User: The target is CsgH, a curli-like amyloid fiber formation chaperone from unclassified Caballeronia.

Target sequence: MIAFSDVAVSFDVTSANGSIRVVPYVVSVYDTGLDYDLHVLKSGASGTSNVSQSGSLHLRGGESRAVSTLAVSSAKGEACKVSITLMQAGRVIRTVSTDCGTGSAYQATR

Starting antibody Fv, numbered sequentially along its heavy (HC) and light (LC) chains: VH: QVQLVQSGAEVKKPGASVKVSCKASGYTFTMNNINWMRQAPGQGLEWMGWIVTRVDIKKYADKFQGRVTFTLDTSISTAYMELSRLRSDDTAVYYCARDARTGEGVLDYWGQGTLVTVSS VL: DVVMTQSPLSLPVTLGQPASISCRSSQSLLDYDGENLLHWYLQKPGQSPQLLIYKASNRASGVPDRFSGSGSGTDFTLKISRVEAEDVGVYYCMQGLQQPYTFGQGTKLEIK

Folding the sequences together gives this model.
């Protein structure tokens, strides 16, 4: 069973032409399989958007794996949050979130 | 063109520490793991561990666990390896190398090596 | 740890003749994608190692086509079709499947 400290997530967040692109990268110290739930929540004057995806990964130790590429519309003043939950055998290992609003730049979390 | 340039040779006494730098250029530093190896005089290659430059995830070979520390300064595209409590059998050339893809051990570019000599 | 065993350890060769180096691993190097994580490096005299072949059979950028790799699972071979003077050095196989990553003992290629 992989520990909380054995995995990390990094988000690449970019925006251009009214679109926010988010790419979560997952890394593990050990060769392992993981399940994930990925959520994008946007809210603003035009309403709420909630995009979700789930799936499975197999990682080699030290491999940085792009989980998915998420593209959502971007509007001034719009709140945007991306969360990924990593699981193994039904157990939550780690949940990591980032802001994805206009002008966001992001660093990795573990 | 991809290049890894290491710090210069060091002479140390037993019990001291050494810190070797590895400055990368010609690629996006955070896209590739950095691996550390050493080679004792007249001997083969020995893997010491890797660091993922995108996130704070590291792996040390068990032999070096507790004596080696890998660090980064991403603002200057530089990886560091520090080895403590040196002993004479730590005399070796230390290499950094880039993993061409993350987690496969495909070491496509190597630094020039740093000789560390440990003697009384 | 995965043990990597090379043979021969010393390989004197006449210029222009073929050379062959064997590498055997103590366990299969196939990953879950069916790739063999076995790599070959050459260390020329006084130089850092340089990548020759990755994933058993793929030539690295700039490596002449006289170098080829083959094998799968536990048995791998590096071949040089016609040895040139610049091929002198120590050849290492390395597995990248399990940590610690491990190298063979090296094969020293020399011109007779």
């Amino acid at each position: 069973m992989i520990a909380f400290s054995d995995v990390a997530v990094s988000f690449d967040v970019t925006s251009a032409n009214g679109s926010i692109r988010v790419v979560p990268y997952v890394v593990s110290v050990y060769d392992t399989g993981l399940d994930y739930d990925l959520h994008v929540l946007k809210s603003g004057a035009s309403g709420t958007s909630n995009v979700s995806q789930s799936g499975s990964l197999h990682l080699r130790g030290g491999e940085s794996r792009a989980v998915s590429t998420l593209a959502v519309s971007s509007a001034k003043g719009e709140a945007c949050k991306v969360s990924i939950t990593l699981m193994q055998a039904g157990r939550v290992i780690r949940t990591v979130s980032t802001d994805c609003g206009t002008g966001s730049a992001y660093q990795a979390t573990r | 063109q991809v290049q890894l340039v290491q710090s210069g040779a060091e002479v140390k006494k037993p019990g001291a520490s050494v810190k070797v730098s590895c400055k990368a250029s010609g690629y996006t530093f955070t896209m590739n793991n950095i691996n550390w190896m050493r080679q004792a005089p007249g001997q083969g290659l020995e893997w010491m561990g890797w660091i993922v430059t995108r996130v704070d995830i590291k792996k040390y070979a068990d032999k070096f666990q507790g004596r080696v520390t890998f660090t980064l300064d991403t603002s200057i595209s530089t990886a560091y390896m520090e080895l403590s409590r040196l002993r004479s059998d730590d005399t070796a050339v230390y290499y950094c190398a880039r993993d061409a893809r993350t987690g496969e051990g495909v070491l496509d570019y190597w630094g020039q090596g740093t000789l560390v000599t440990v003697s009384s | 740890d995965v043990v990597m065993t090379q043979s021969p350890l010393s390989l004197p060769v006449t210029l222009g003749q073929p050379a062959s180096i064997s590498c055997r691993s103590s366990q299969s190097l196939l990953d879950y994608d069916g790739e063999n994580l076995l790599h070959w490096y050459l260390q020329k005299p006084g130089q850092s190692p340089q990548l020759l072949i990755y994933k058993a059979s793929n030539r690295a950028s700039g490596v002449p086509d006289r170098f080829s790799g083959s094998g799968s699972g536990t048995d791998f071979t590096l071949k040089i079709s016609r040895v040139e003077a610049e091929d002198v050095g120590v050849y290492y196989c390395m597995q990248g499947l399990q940590q610690p990553y491990t190298f063979g003992q090296g094969t020293k290629l020399e011109i007779k």

Advisor: Every structure and outcome here comes from prediction rather than measurement.

User: HC G103 only grazes target R60 through E63. In what direction, if any, would HC G103I move binding?

Advisor: Sharply downward, by prediction. The mutant has no reliable placement on the target, so contacts cannot explain the drop. A branched side chain may not fit so close to this target loop.

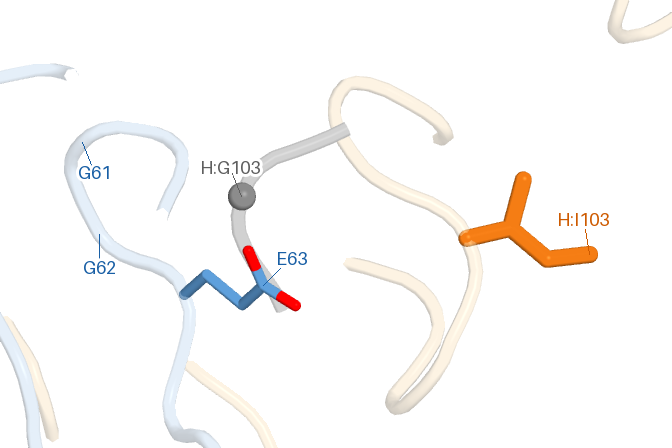
HC G103I laid onto the earlier pose near target G61, G62 and E63, with the old side chain gray, the new orange and the target blue. In every panel, a dashed line is a polar contact in that particular model; some don't hold up in repeat predictions, and the text doesn't count them.

User: HC I57 rests against target A8, V27 and V29. Should I worry that HC I57L might wreck binding?

Advisor: No, it is predicted to enhance it. Leucine keeps V27 and V29 and trades A8 for S28. Its different branching may suit this largely hydrophobic patch, although some packing is lost elsewhere. This mutant becomes the baseline.

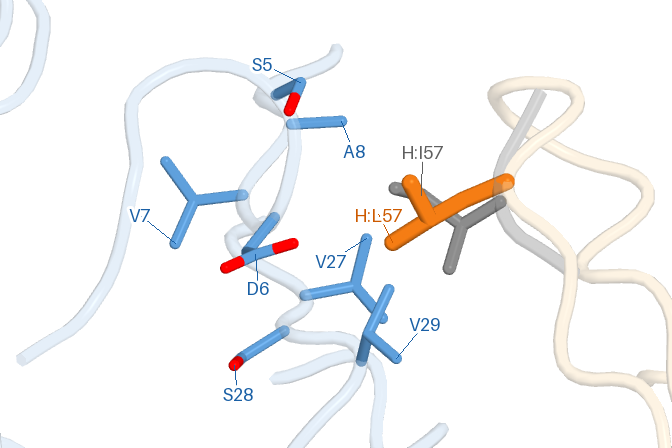
HC I57L with target A8, V27, S28 and V29.

User: LC Y32 now touches target H58, while LC D33 has no lasting contact. Would LC Y32K with LC D33R be a stronger or a weaker candidate?

Advisor: Stronger, the prediction suggests. LC K32 has no steady partner, but LC R33 hydrogen-bonds to the target's H58 backbone and forms a salt bridge with E63. These gains may outweigh repulsion from nearby target R60 and R65, though neither edit is tested alone. Both join the baseline.

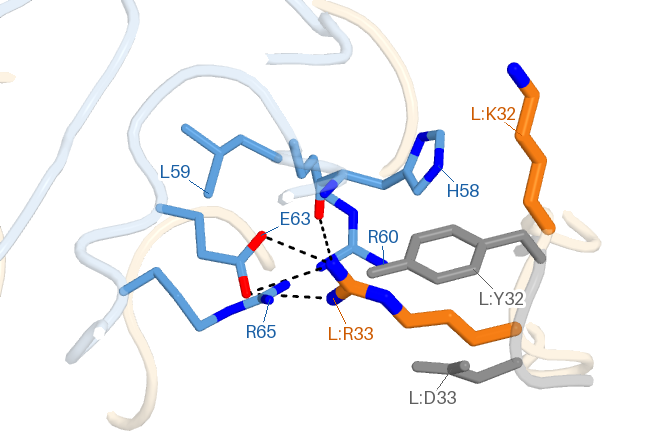
LC Y32K and LC D33R with target H58, R60, E63 and R65.

User: HC R54 hydrogen-bonds to target S10, lies against Y25 and pairs with D12, while HC G103 skims the target's R60 loop. Would HC R54V with HC G103Q bind better or worse than the baseline?

Advisor: Far worse, as modelled, with no dependable pose. Losing the salt bridge and crowding the loop are both plausible causes.

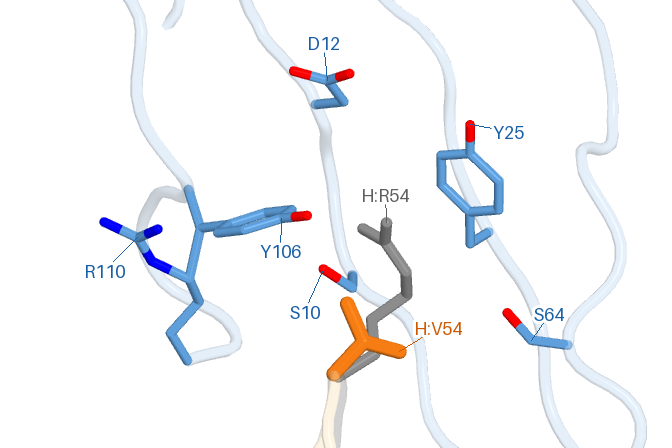
HC R54V with target S10, D12 and Y25.

User: HC T30 touches target R110, and HC W50 lies against target G61 and G62. Which way would HC T30W with HC W50Y move binding?

Advisor: Downward, in the prediction. HC W30 meets target D12 and T109, while HC Y50 hydrogen-bonds to the G62 backbone but loses G61. The broader tryptophan ring at HC 50 may cover these glycines better, but either edit could be responsible.

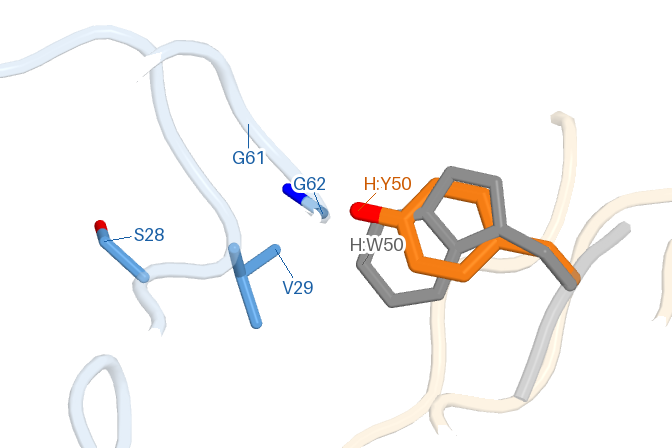
HC W50Y with target V29, G61 and G62.

User: HC L57 covers target V27 through V29, and HC G103 brushes the R60 loop. Should I worry about HC L57V with HC G103E?

Advisor: Yes, binding is predicted to worsen. The shorter valine reaches only V27. HC E103 gains a backbone hydrogen bond to target R60, but neighboring HC T102 loses its hold on target E63 and S64. Thinner packing and a disturbed loop could both contribute.

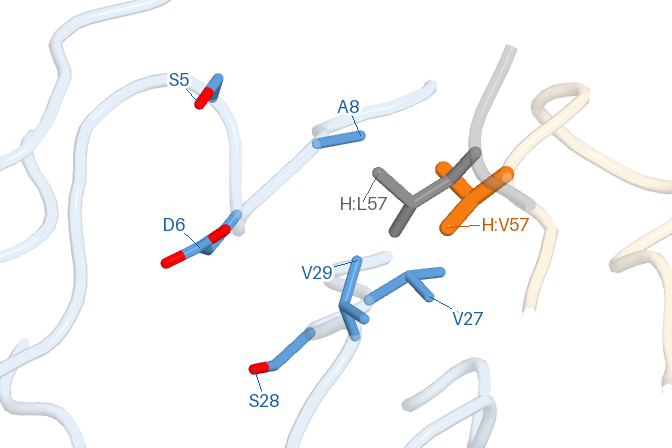
HC L57V with target V27, S28 and V29.

User: HC E104 forms a salt bridge with target R60, and HC L57 sits on the V27 patch. Would HC L57I with HC E104R make a stronger or a weaker candidate?

Advisor: Much weaker, as computed. Isoleucine adds target V7 and A8 but drops S28, arginine puts a positive charge beside R60, and HC T102 again loses its contacts. Repulsion probably adds to the cost of undoing the earlier leucine gain, even though LC E35 now pairs with R60.

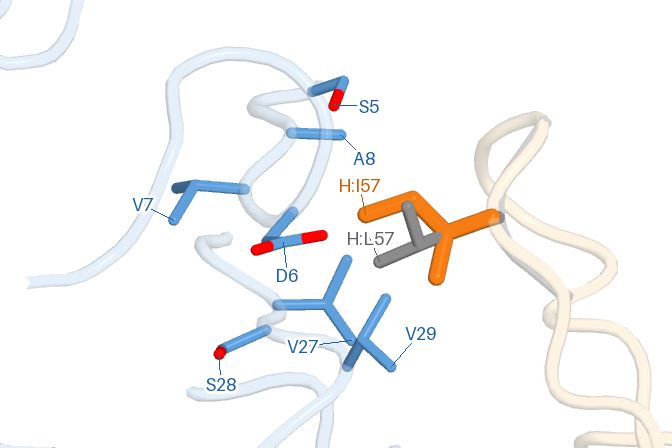
HC L57I with target V7, A8, V27 and V29.

User: LC L37 leans on target R60, and LC Q99 hydrogen-bonds to the target's G61 backbone. Would LC L37Y with LC Q99S bind better or worse?

Advisor: Neither; predicted binding is about the same. Tyrosine still touches R60, while serine loses G61. New backbone bonds from LC G96 and LC L97 to R60 may offset that and other losses, including the LC D31 salt bridge. The baseline stays.

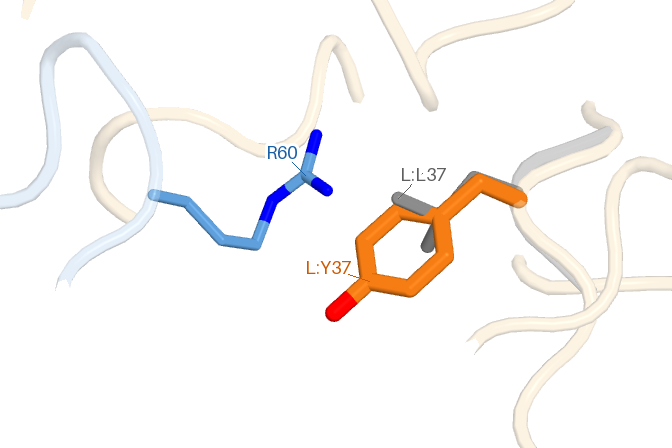
LC L37Y with target R60.

User: HC N33 hydrogen-bonds to the backbone of target G62, in the loop HC G103 grazes. Where would HC N33R with HC G103D take binding?

Advisor: Steeply downward, according to the prediction. Arginine keeps the G62 bond, and aspartate adds hydrogen bonds with target R60 and S64. However, HC V55 and HC T102 lose some packing, and LC D31 loses its salt bridge to R60. The new bonds may come at the expense of the surrounding fit.

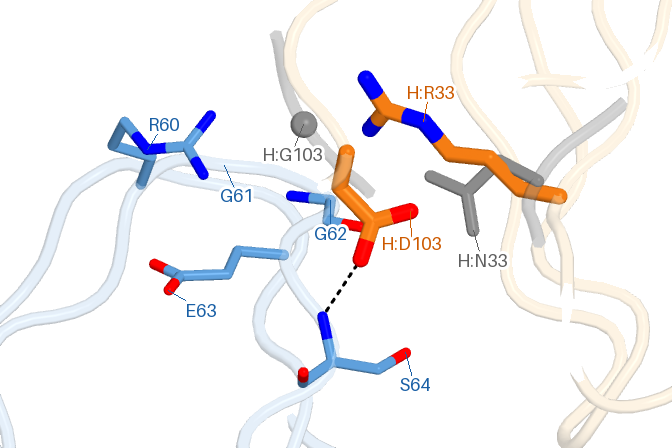
HC N33R and HC G103D with target R60 through S64.

User: HC W50 covers target G61 and G62, which HC G103 only skims. Might HC W50L with HC G103A wreck binding?

Advisor: Yes, it is expected to worsen greatly. Leucine makes no lasting contact. Alanine presses against target G62 and E63, and HC T102 loses its bond to S64. Removing the broad ring probably hurts, and even a methyl group at HC 103 may shift the fit.

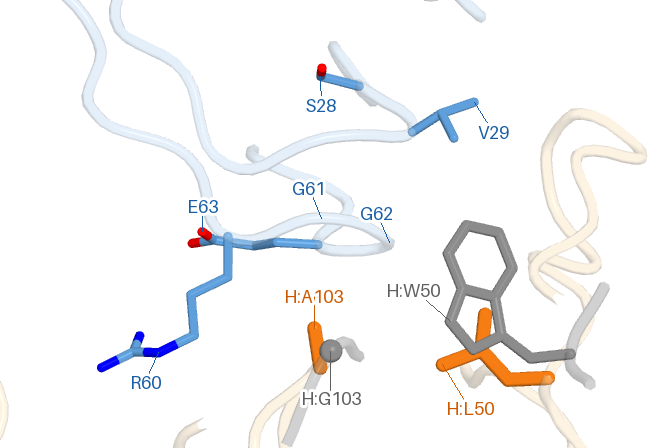
HC W50L and HC G103A with target V29, G61, G62 and E63.

User: Would HC N33D alone, changing the asparagine bonded to target G62, give a stronger or a weaker candidate?

Advisor: Far weaker, by prediction, and no trustworthy pose emerges. Aspartate is about the size of asparagine, so the likely problem is its negative charge or the loss of the amide's hydrogen-bond donor.

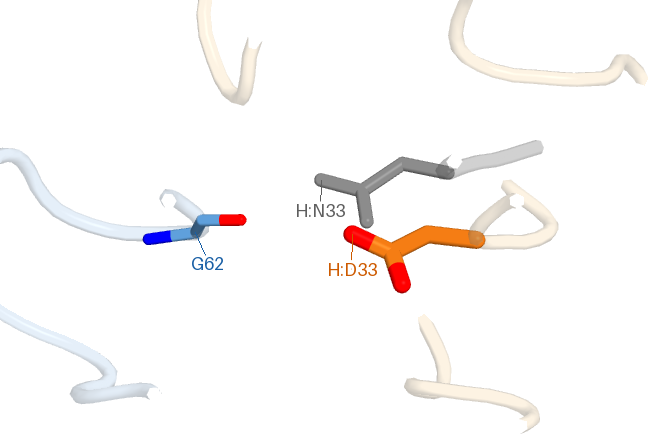
HC N33D with target G62.

User: HC N33 bonds to target G62, and LC R33 holds target H58 and E63. Would HC N33Q with LC R33W bind better or worse than the baseline?

Advisor: Far worse, as modelled, again without a credible placement. Glutamine may carry the amide too far out, and tryptophan cannot form the E63 salt bridge, but their effects cannot be separated.

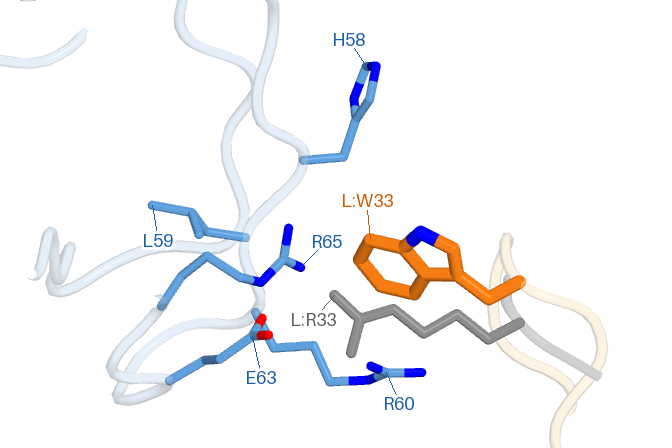
LC R33W with target H58, R60, E63 and R65.

User: HC R54 contacts target S10, D12 and Y25. In what direction would HC R54N move binding?

Advisor: Downward, the prediction says. Asparagine keeps a hydrogen bond to S10 but gives up the D12 salt bridge and the Y25 packing. Arginine's reach and charge seem to supply what a short polar group cannot.

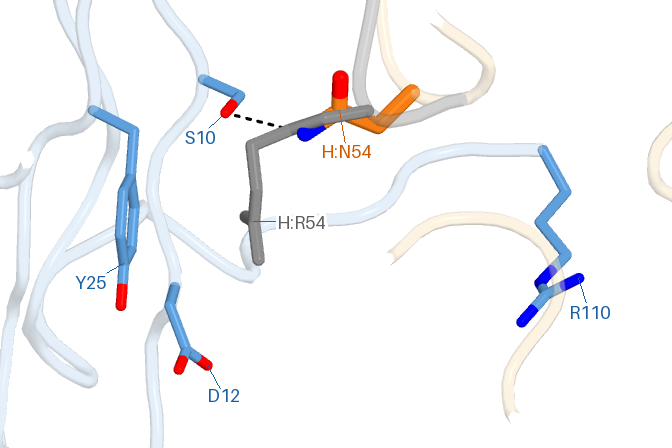
HC R54N with target S10, D12 and Y25.

User: HC T30 touches target R110, and LC L97 has no steady partner. Should I be worried about HC T30K with LC L97D?

Advisor: No, predicted binding improves. HC K30 forms a salt bridge with target D12, while LC D97 gains both a salt bridge and a backbone hydrogen bond with target R60. Matching charges at separate sites is the likely benefit, though neither edit can take sole credit. Both enter the baseline.

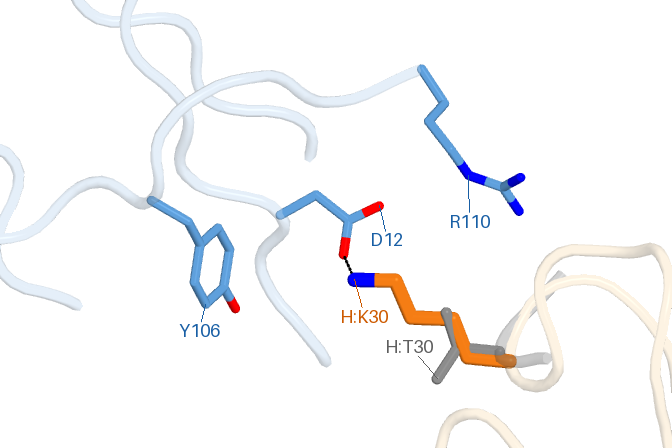
HC T30K with target D12, Y106 and R110.

User: HC T53 makes no lasting contact, while HC T102 touches target E63 and hydrogen-bonds to the S64 backbone. Is HC T53P with HC T102P a stronger or a weaker candidate?

Advisor: Neither; it is modelled as equivalent. HC P53 stays off the target, and HC P102 merely brushes G62 and E63. The threonine's contacts may therefore be dispensable here. Neither proline is kept.

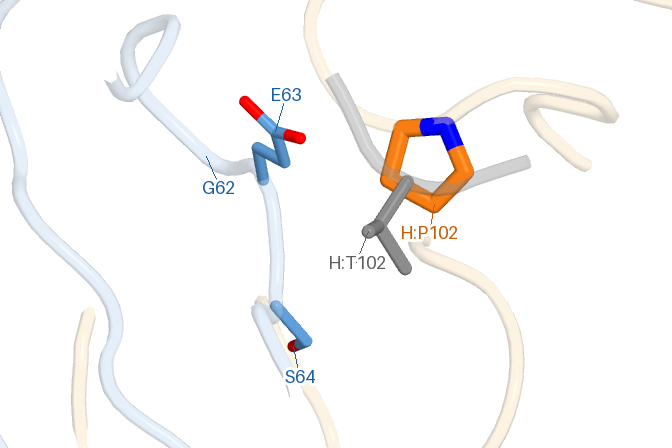
HC T102P with target G62, E63 and S64.

User: HC A100 has no stable contact with the target. Would HC A100L bind better or worse?

Advisor: About the same, by prediction. Leucine finds no partner either, so its extra bulk probably lies outside the interface. The baseline keeps alanine.

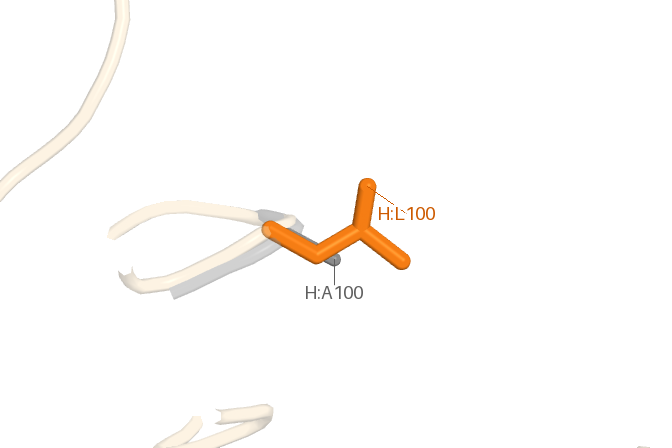
HC A100L, with no target residue close enough to draw.

User: HC R54 still engages target S10, D12 and Y25, and HC G103 now makes a backbone hydrogen bond to target R60. Which way would HC R54M with HC G103Y move binding?

Advisor: Far downward, as computed. Methionine keeps the S10 and Y25 packing, and tyrosine keeps the backbone bond while pressing on R60 and E63. But target D12 loses its salt bridges to both HC 54 and HC K30, and LC R33 lets go of H58 and E63. Packing apparently cannot replace those polar contacts.

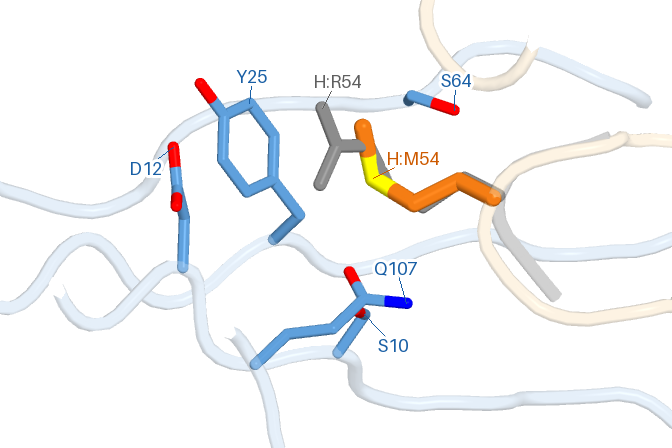
HC R54M with target S10, D12 and Y25.

User: Which design comes out best overall?

Advisor: The one carrying HC T30K, HC I57L, LC Y32K, LC D33R and LC L97D. It is predicted to bind far better than the start, with a confidently modelled interface.

Final design: VH: QVQLVQSGAEVKKPGASVKVSCKASGYTFKMNNINWMRQAPGQGLEWMGWIVTRVDLKKYADKFQGRVTFTLDTSISTAYMELSRLRSDDTAVYYCARDARTGEGVLDYWGQGTLVTVSS VL: DVVMTQSPLSLPVTLGQPASISCRSSQSLLDKRGENLLHWYLQKPGQSPQLLIYKASNRASGVPDRFSGSGSGTDFTLKISRVEAEDVGVYYCMQGDQQPYTFGQGTKLEIK

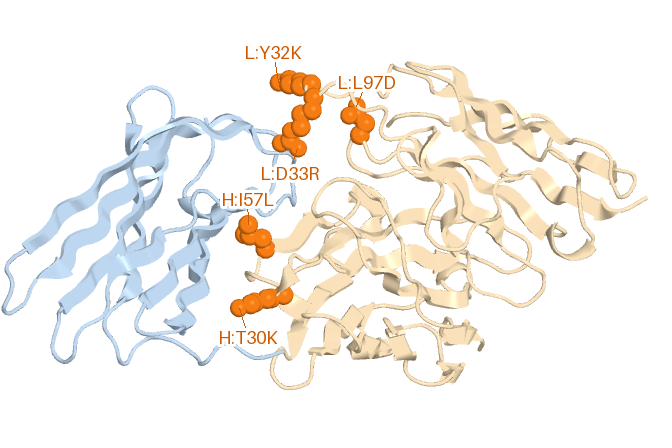
The whole final complex, with the target pale blue, the binder pale orange and side chains that differ from the start as orange spheres.

User: What does this target want from a binder?

Advisor: The predictions favor complementary charges. Target R60 is met by acidic HC E104, LC D31 and LC D97, target D12 by long, basic HC K30 and HC R54, and target E63 by LC R33. The patch around target A8, V27 and V29 takes hydrophobic side chains: HC V52, HC V55 and, at HC 57, leucine in preference to isoleucine.

At target G61 and G62, they favor the broad ring of HC W50, the short neutral amide of HC N33 and glycine at HC 103. Every mutant replacing that glycine fares worse, although only isoleucine is tested alone. HC 53, HC 100, HC 102, LC 37 and LC 99 tolerate the edits tried, without gain.

The predictions argue against adding a side chain at HC 103, replacing HC N33, shrinking HC W50, removing the charge of HC R54 or reversing that of HC E104, though the cases for HC W50 and HC E104 rest on paired edits.